Interviewer: How does a small helical protein grip a site where oily side chains lie among charged and polar ones? It has to cover the former without leaving the latter short of partners. Our target is a bacterial NAD(P)-dependent oxidoreductase: MNETRYKDVVGYVGLGNMGSGIATHLVEVGVRLVVFDLNPEAIAAVVAKGAKSAGSLEELAATSAVIIVCVDPQKQVERVVDELAEFLRPGQTVIIQSSVSPALVIEMAETMAQKGVKLFDAPVSGSHEDRRNGTLSVLTGATAEGVEAERALLESIGRPLYLDALGGGEVAKLANNAIMTVTRLATIESLEFGRAFGVSEENLAKAIKISSGGSWVLDNWEYFDEQLRSGFTLRMSSKQSREIIETAENRGVHMRMTEAALEHSKIIHEARYAHLTGQEPQASASI

The starting minibinder has 64 residues: EKTLAELAAEARSAIDKGSDPKEILALMRRVMQAVDEQGDDIDEELQEEIDELYDVAYDYFYFR

Structure prediction before any mutation:
Amino acid sequence: MNETRYKDVVGYVGLGNMGSGIATHLVEVGVRLVVFDLNPEAIAAVVAKGAKSAGSLEELAATSAVIIVCVDPQKQVERVVDELAEFLRPGQTVIIQSSVSPALVIEMAETMAQKGVKLFDAPVSGSHEDRRNGTLSVLTGATAEGVEAERALLESIGRPLYLDALGGGEVAKLANNAIMTVTRLATIESLEFGRAFGVSEENLAKAIKISSGGSWVLDNWEYFDEQLRSGFTLRMSSKQSREIIETAENRGVHMRMTEAALEHSKIIHEARYAHLTGQEPQASASI
Amino acid sequence: EKTLAELAAEARSAIDKGSDPKEILALMRRVMQAVDEQGDDIDEELQEEIDELYDVAYDYFYFR
Repeated sequence: MNETRYKDVVGYVGLGNMGSGIATHLVEVGVRLVVFDLNPEAIAAVVAKGAKSAGSLEELAATSAVIIVCVDPQKQVERVVDELAEFLRPGQTVIIQSSVSPALVIEMAETMAQKGVKLFDAPVSGSHEDRRNGTLSVLTGATAEGVEAERALLESIGRPLYLDALGGGEVAKLANNAIMTVTRLATIESLEFGRAFGVSEENLAKAIKISSGGSWVLDNWEYFDEQLRSGFTLRMSSKQSREIIETAENRGVHMRMTEAALEHSKIIHEARYAHLTGQEPQASASI
Repeated sequence: EKTLAELAAEARSAIDKGSDPKEILALMRRVMQAVDEQGDDIDEELQEEIDELYDVAYDYFYFR
């Protein structure tokens, strides 16, 4: 475990699923960390590892040079950032690790810039192990030059990938989700096509994996089938697909395959569910 | 025995702790069953908490 080269005090807001693991790792590599969460058990766990806690966002802002926001959902990010804005000072930095719309990142950054505060997105991707080991992908919505002051901190979290523009980290997450969603539906239909000709799913998957249609989705197919078999996939909101479409439209990009996926997702997933379980689906949420 | 609010809080806590995905799916199934049983009787504030829970679970399963 490499000790961090980052020297300033870091505030960390949000000790949920992603945040507690990252905060613990940052403490372990020697980051001077002050944490805030509404859950006292989550605070106690990270403080036991060597963090300090703040009793309020005001105290956190007063003691930190950089503040990482890792709360969910987006509505909570808005509340936290709005409150922090009352207390932040010129020269401070806010890093959004949460999943939020790219448009919201840009809006928040403009508001913070009026206060002399830098704000950029850096959502993360990786496993539970990557959180603990500091090997997350850090999808950084900036140029490397634009966040040079924070580079050592970002490298303590994981492996930064600089995505050029503000909001670029969030765009990368949305773009990946758009591909995954279309690929999942196409894979279901392709497996059904093979079955109609007497080709087993096992053998068809082998053939596709050595061909140009291979994908992470197919490589992890049982993971997707388990969520579908549980009924979770049938209950998923279409909110993310609608956000992708709207965000792209505001920039003159038409997400035609994402629109098709949104339109056909229910029918395709229900057919797969019936195949997997022998049951009619009970989920009723509109897509 | 457990209310929908208690089930949702249990599922959210398991997600926040990084519990095994199979355990989280089992808890989410119980939440979904309780939602189905209550139907239109779920108050607006609790429904918002359930919607947030689904979003958080989605991120847990598909963005890690």

Designer: Every structure and binding effect here is computed, and none is measured. Each candidate is made from the working design, the best so far, and its mutations carry forward only if it outperforms that design in silico.

Interviewer: What happens with Arg29 to Gln in the binder's second helix, plus Asp59 to Asn and Phe63 to Gln in its third?

Designer: Predicted affinity is higher, and this becomes the working design. Positions 29 and 59 hardly reach the target beforehand; now Gln29 rests against its Ser230 and Asn59 hydrogen-bonds to its Asp72. Where Phe63 merely lies against target Lys173 and Asn177, Gln63 forms hydrogen bonds. Neutral amides seem to suit these polar surroundings, though no single mutation can take the credit.

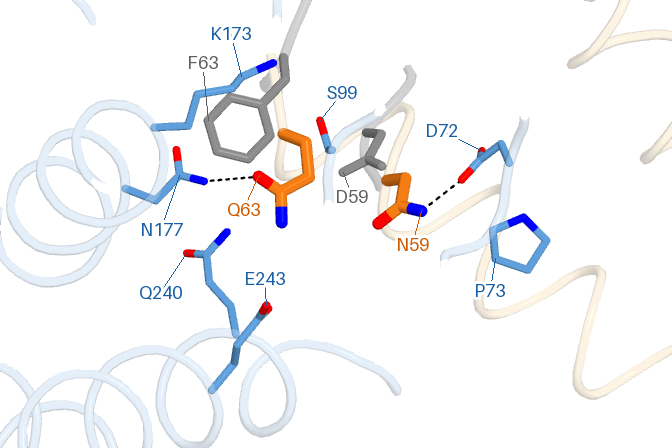
Phe63 to Gln and Asp59 to Asn, with old side chains gray, new ones orange, and target residues including Asp72, Lys173 and Asn177 blue. Each close-up shows one of several predicted models, with close polar atoms joined by dashes; the text goes by what most predictions agree on, which may be fewer bonds.

Interviewer: And Ala57 to Trp, in the third helix?

Designer: It underperforms in silico. Both residues contact target Phe232, so the large ring finds no new partner, while binder Tyr54 and Asn59 lose hydrogen bonds. The bulk may displace its neighbours.

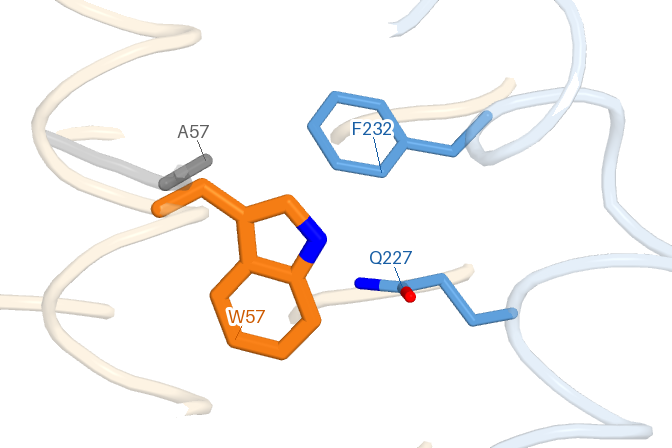
Ala57 to Trp beside target Gln227 and Phe232.

Interviewer: What about Leu25 to Ala with Phe61 to Ile?

Designer: Predicted affinity is far lower. In the working design, Leu25 and Phe61 converge from different helices on target Gln227 and Phe232. Shrinking both could hollow out that patch, but this candidate has no reliable modelled placement to inspect.

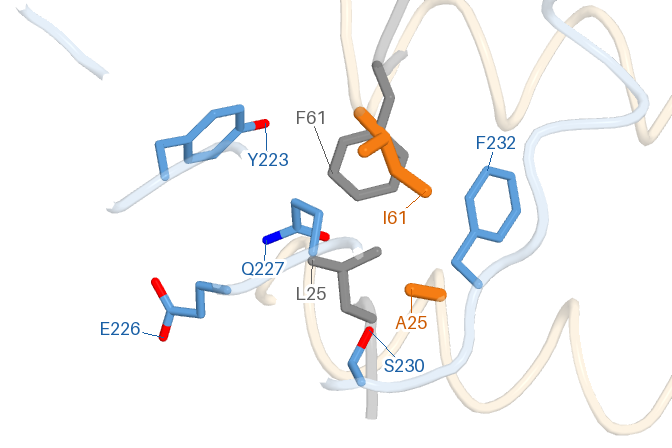
Phe61 to Ile and Leu25 to Ala, with target Tyr223, Gln227 and Phe232.

Interviewer: Suppose we combine Lys22 to Glu, Phe61 to Tyr and Arg64 to Ala?

Designer: That underperforms badly in silico, and how it sits on the target is uncertain. Lys22 normally forms a salt bridge with target Glu226, which glutamate could repel. Tyrosine adds a hydroxyl where Phe61 meets target Tyr223 and Phe232, while the terminal Arg64 has little contact to lose. Their effects can't be separated.

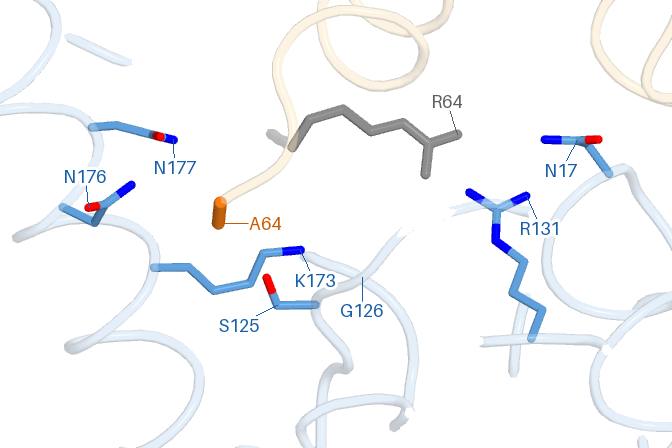
Arg64 to Ala, with target Gly126, Arg131 and Asn176.

Interviewer: How does Lys22 to Arg fare with Leu25 to Ala?

Designer: Its predicted affinity is lower. Arginine keeps the positive charge but loses the salt bridge to target Glu226. Alanine only grazes target Ser230, whereas leucine also covers Glu226, Gln227 and Phe232. Either loss could loosen the second helix's hold.

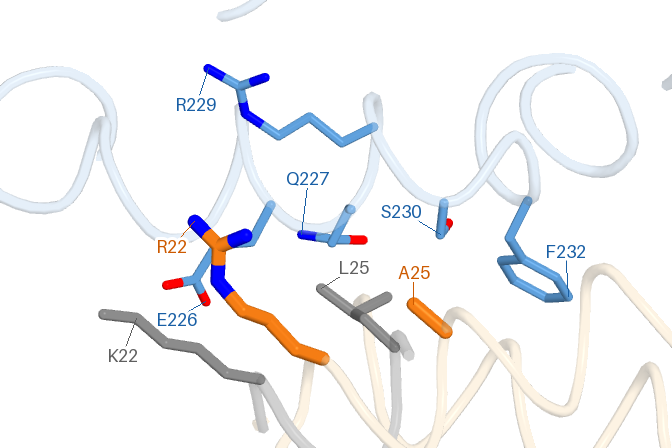
Leu25 to Ala and Lys22 to Arg near target Glu226 and Ser230.

Interviewer: Further along that helix, what does Met32 to His do?

Designer: The candidate underperforms in silico. Flexible methionine lies across target Gly231, Phe232 and Arg235. Histidine hydrogen-bonds to the Gly231 backbone but gives up the other partners, suggesting that nonpolar coverage is worth more here than that bond.

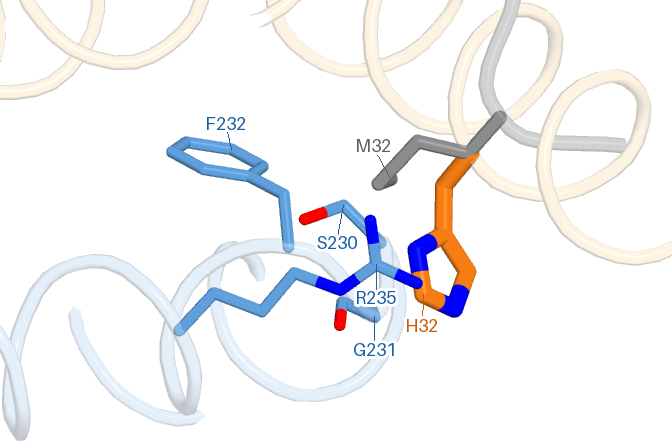
Met32 to His beside target Gly231, Phe232 and Arg235.

Interviewer: Take Tyr58 to Gln, Tyr62 to Asn and Gln63 to Glu, all in the third helix.

Designer: Predicted affinity is about the same. Gln58 keeps contact with target Met236 and exchanges Lys239 and Gln240 for Phe232, while Asn62 largely withdraws from the surface. Glu63 trades hydrogen bonds with target Lys173 and Asn177 for a salt bridge to Arg131. Gains and losses may cancel, and the working design stays.

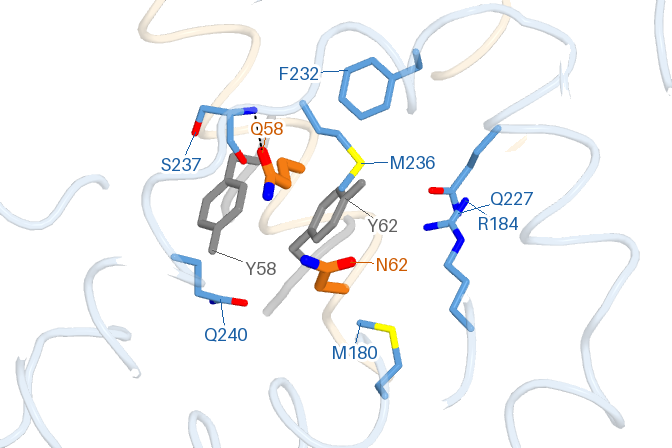
Tyr58 to Gln and Tyr62 to Asn, with target Met180, Met236 and Gln240.

Interviewer: And Tyr58 to Gln alone?

Designer: It roughly ties in silico, so it isn't adopted. Glutamine lies against target Phe232 and Met236, and the hydrogen bond to the target backbone moves from Gln240 to Ser237. The aromatic ring appears dispensable.

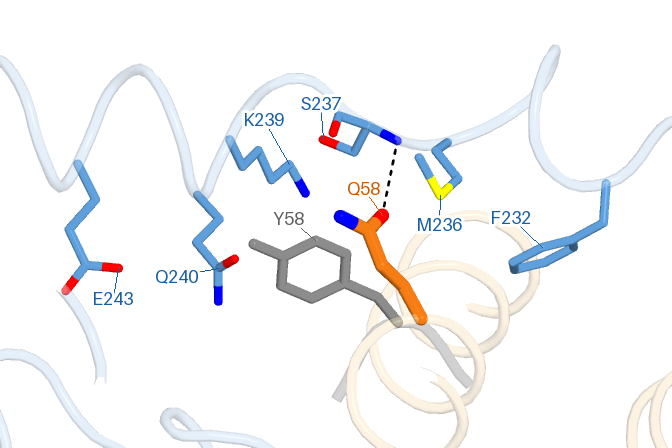
Tyr58 to Gln among target Phe232, Met236, Ser237 and Gln240.

Interviewer: What comes of Pro21 to Trp, Asp55 to Glu and Arg64 to Asn?

Designer: This candidate outperforms the working design in silico and replaces it. Proline, in the second helix, scarcely reaches target Tyr223, but tryptophan spreads over Glu222, Tyr223 and Glu226. Binder Lys22 switches its salt bridge to target Glu222. Glu55 stays against target Pro73 without the old bridge to Lys239, and position 64 remains peripheral. The broad ring is a plausible contributor, though it isn't tested alone.

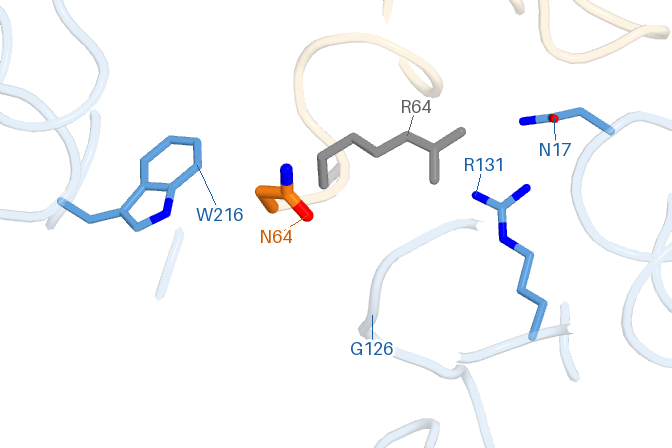
Arg64 to Asn, with target Gly126, Arg131 and Trp216.

Interviewer: How about Leu25 to Tyr, Glu52 to Val and Ala57 to Leu?

Designer: Predicted affinity is much lower. Tyr25 gains a hydrogen bond to target Gln227 but loses leucine's contact with Phe232. Val52 lets go of target Pro73, and Leu57 meets only Phe232, as alanine does. Crowding is possible, and would fit the result for tryptophan at 57.

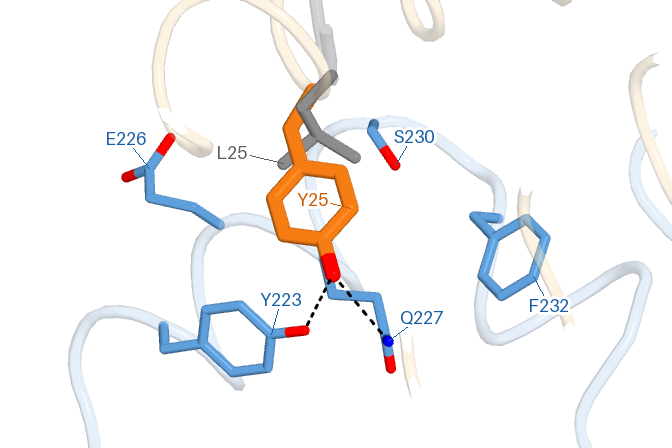
Leu25 to Tyr beside target Tyr223, Gln227 and Phe232.

Interviewer: And Lys22 to Gly with Leu25 to Arg?

Designer: In silico, it underperforms by a wide margin. Glycine removes the salt bridge to target Glu222 and generally destabilizes helices. Arg25 pairs with target Glu226 but abandons Gln227 and Phe232. The new charge pair apparently can't cover those costs.

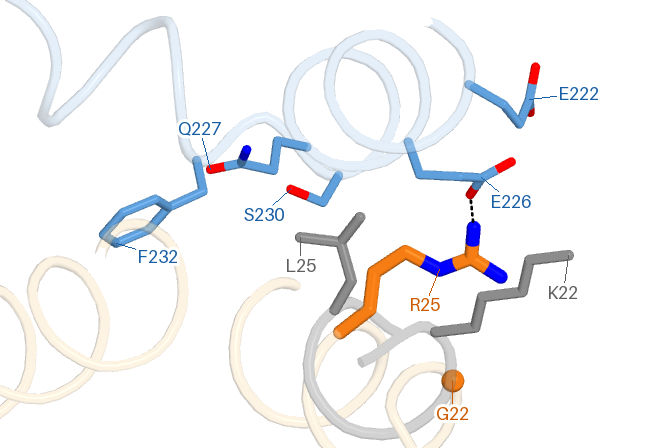
Leu25 to Arg and Lys22 to Gly, with target Glu222, Glu226 and Phe232.

Interviewer: What does Tyr62 to Asn do by itself?

Designer: Predicted affinity is higher, so Asn62 joins the working design. Tyrosine contacts target Met180 and Gln240 and hydrogen-bonds to Arg184, whereas asparagine only brushes Asn177 and Met180. Those losses don't explain the gain. Binder Tyr54 recovers a hydrogen bond to target Arg235, so perhaps the smaller residue lets the helix settle.

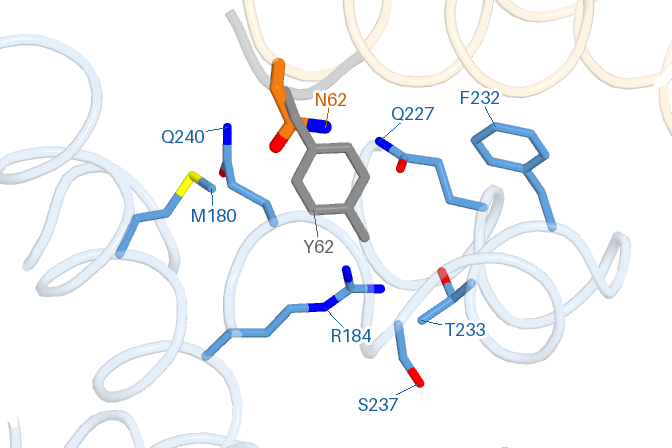
Tyr62 to Asn near target Met180, Arg184 and Gln240.

Interviewer: Consider Leu25 to Tyr, Met32 to Ser and Tyr58 to His.

Designer: Together they give far lower predicted affinity. Ser32 hardly reaches the target surface that methionine covers, and His58 loses the hydrogen bond to target Gln240. Tyr25 adds contact with target Tyr223, while binder Phe61 loses Gln227. Uncovering the patch under position 32 may matter, as it seems to with histidine there.

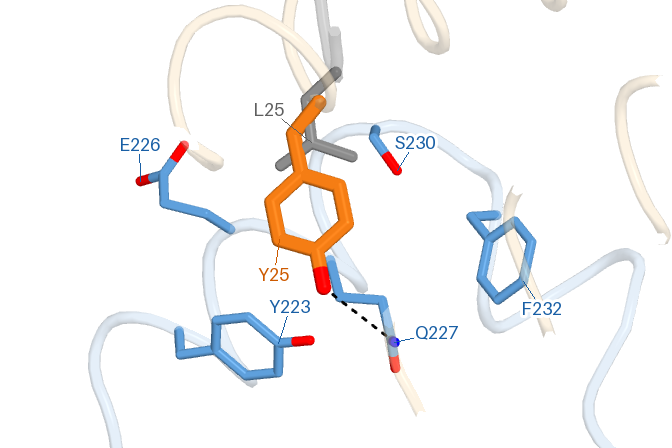
Leu25 to Tyr, with target Tyr223, Glu226, Gln227 and Ser230.

Interviewer: What if Leu53 to Val accompanies Tyr58 to Gln?

Designer: The pair outperforms the working design in silico, and both carry forward. Neither residue at 53 holds a lasting target contact. Gln58 keeps target Phe232 and Met236 but releases Gln240, which now hydrogen-bonds to binder Asn62. Binder Glu55 and Gln63 gain hydrogen bonds too. Since Gln58 alone makes little difference in the earlier setting, the benefit may come from Val53 or depend on the mutations adopted since.

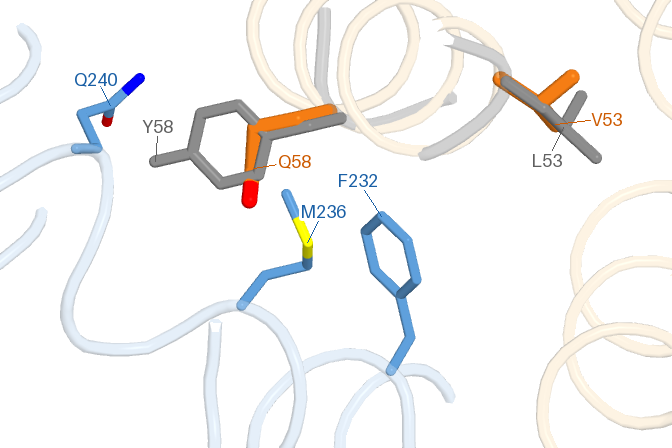
Tyr58 to Gln and Leu53 to Val, with target Phe232, Met236 and Gln240.

Interviewer: How do Asn59 to Trp, Tyr60 to Met and Phe61 to Tyr fare?

Designer: They underperform severely in silico, leaving no dependable picture of the complex. Tryptophan probably disrupts Asn59's hydrogen bond to target Asp72, while Tyr60 has only glancing contacts to lose. Tyr61 again brings a hydroxyl to a partly aromatic patch, but the cause remains unresolved.

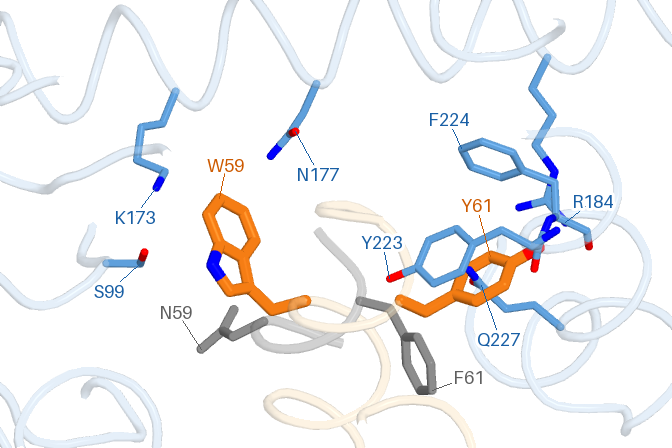
Phe61 to Tyr and Asn59 to Trp, laid onto the working design's pose, with target Ser99, Tyr223 and Gln227.

Interviewer: And Glu55 to Ser with Gln63 to Met?

Designer: Predicted affinity is lower. Serine only skims target Pro73 and lacks glutamate's hydrogen bond to the Gln74 backbone. Methionine loses glutamine's bonds to target Ser99 and Lys173 and finds no stable partner. Reach at 55 and polarity at 63 may both count.

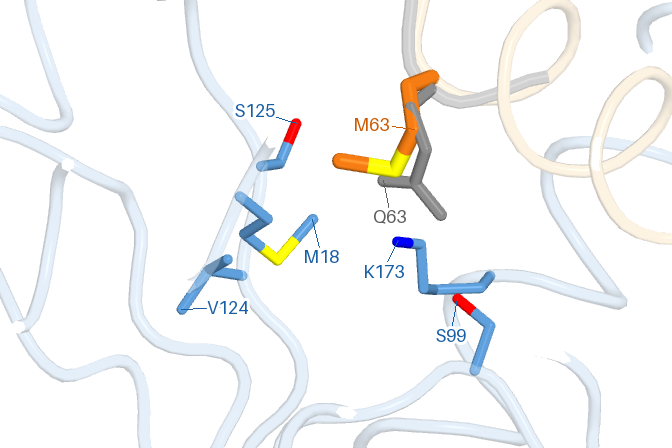
Gln63 to Met near target Ser99, Val124 and Lys173.

Interviewer: Which design comes out best overall?

Designer: The one carrying Trp21, Gln29, Val53, Glu55, Gln58, Asn59, Asn62, Gln63 and Asn64. Its predicted affinity is far higher than the starting design's, and its interface is modelled with confidence. Its sequence is: EKTLAELAAEARSAIDKGSDWKEILALMQRVMQAVDEQGDDIDEELQEEIDEVYEVAQNYFNQN

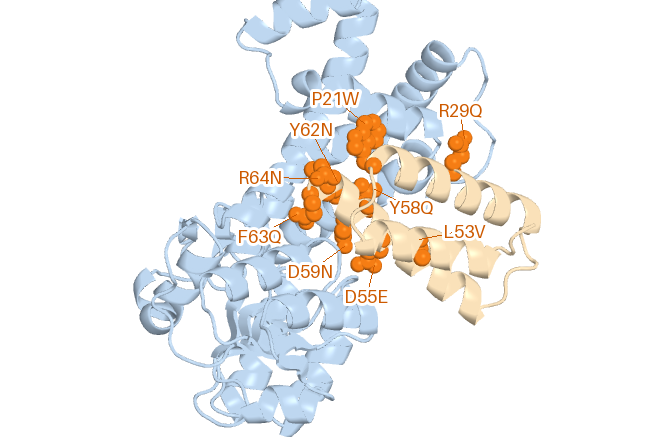
The whole final complex, with the target pale blue, the binder pale orange, and side chains that differ from the start as orange spheres.

Interviewer: So what does this target want from a binder?

Designer: The predictions favor a closely fitted nonpolar face against the target's stretch from Tyr223 to Arg235. Binder Leu25, Met28, Met32 and Phe61 supply it, with a small Ala57 beside target Phe232. Trp21 extends that face, and salt bridges flank it, from binder Lys22 to target Glu222 and from binder Asp36 to target Arg235.

Along the third helix, they favor side chains that can hydrogen-bond: Tyr54 to target Arg235, Glu55 to the target's Gln74 backbone, Asn59 to its Asp72, a compact Asn62 to its Gln240, and Gln63 to its Ser99 and Lys173. Position 58 needs no ring.

Single mutations argue against great bulk at 57, histidine at 32 and tyrosine at 62. Combined mutations suggest, less certainly, that a design should avoid replacing Lys22, Leu25 or Phe61, or putting hydrophobic side chains at 59 and 63.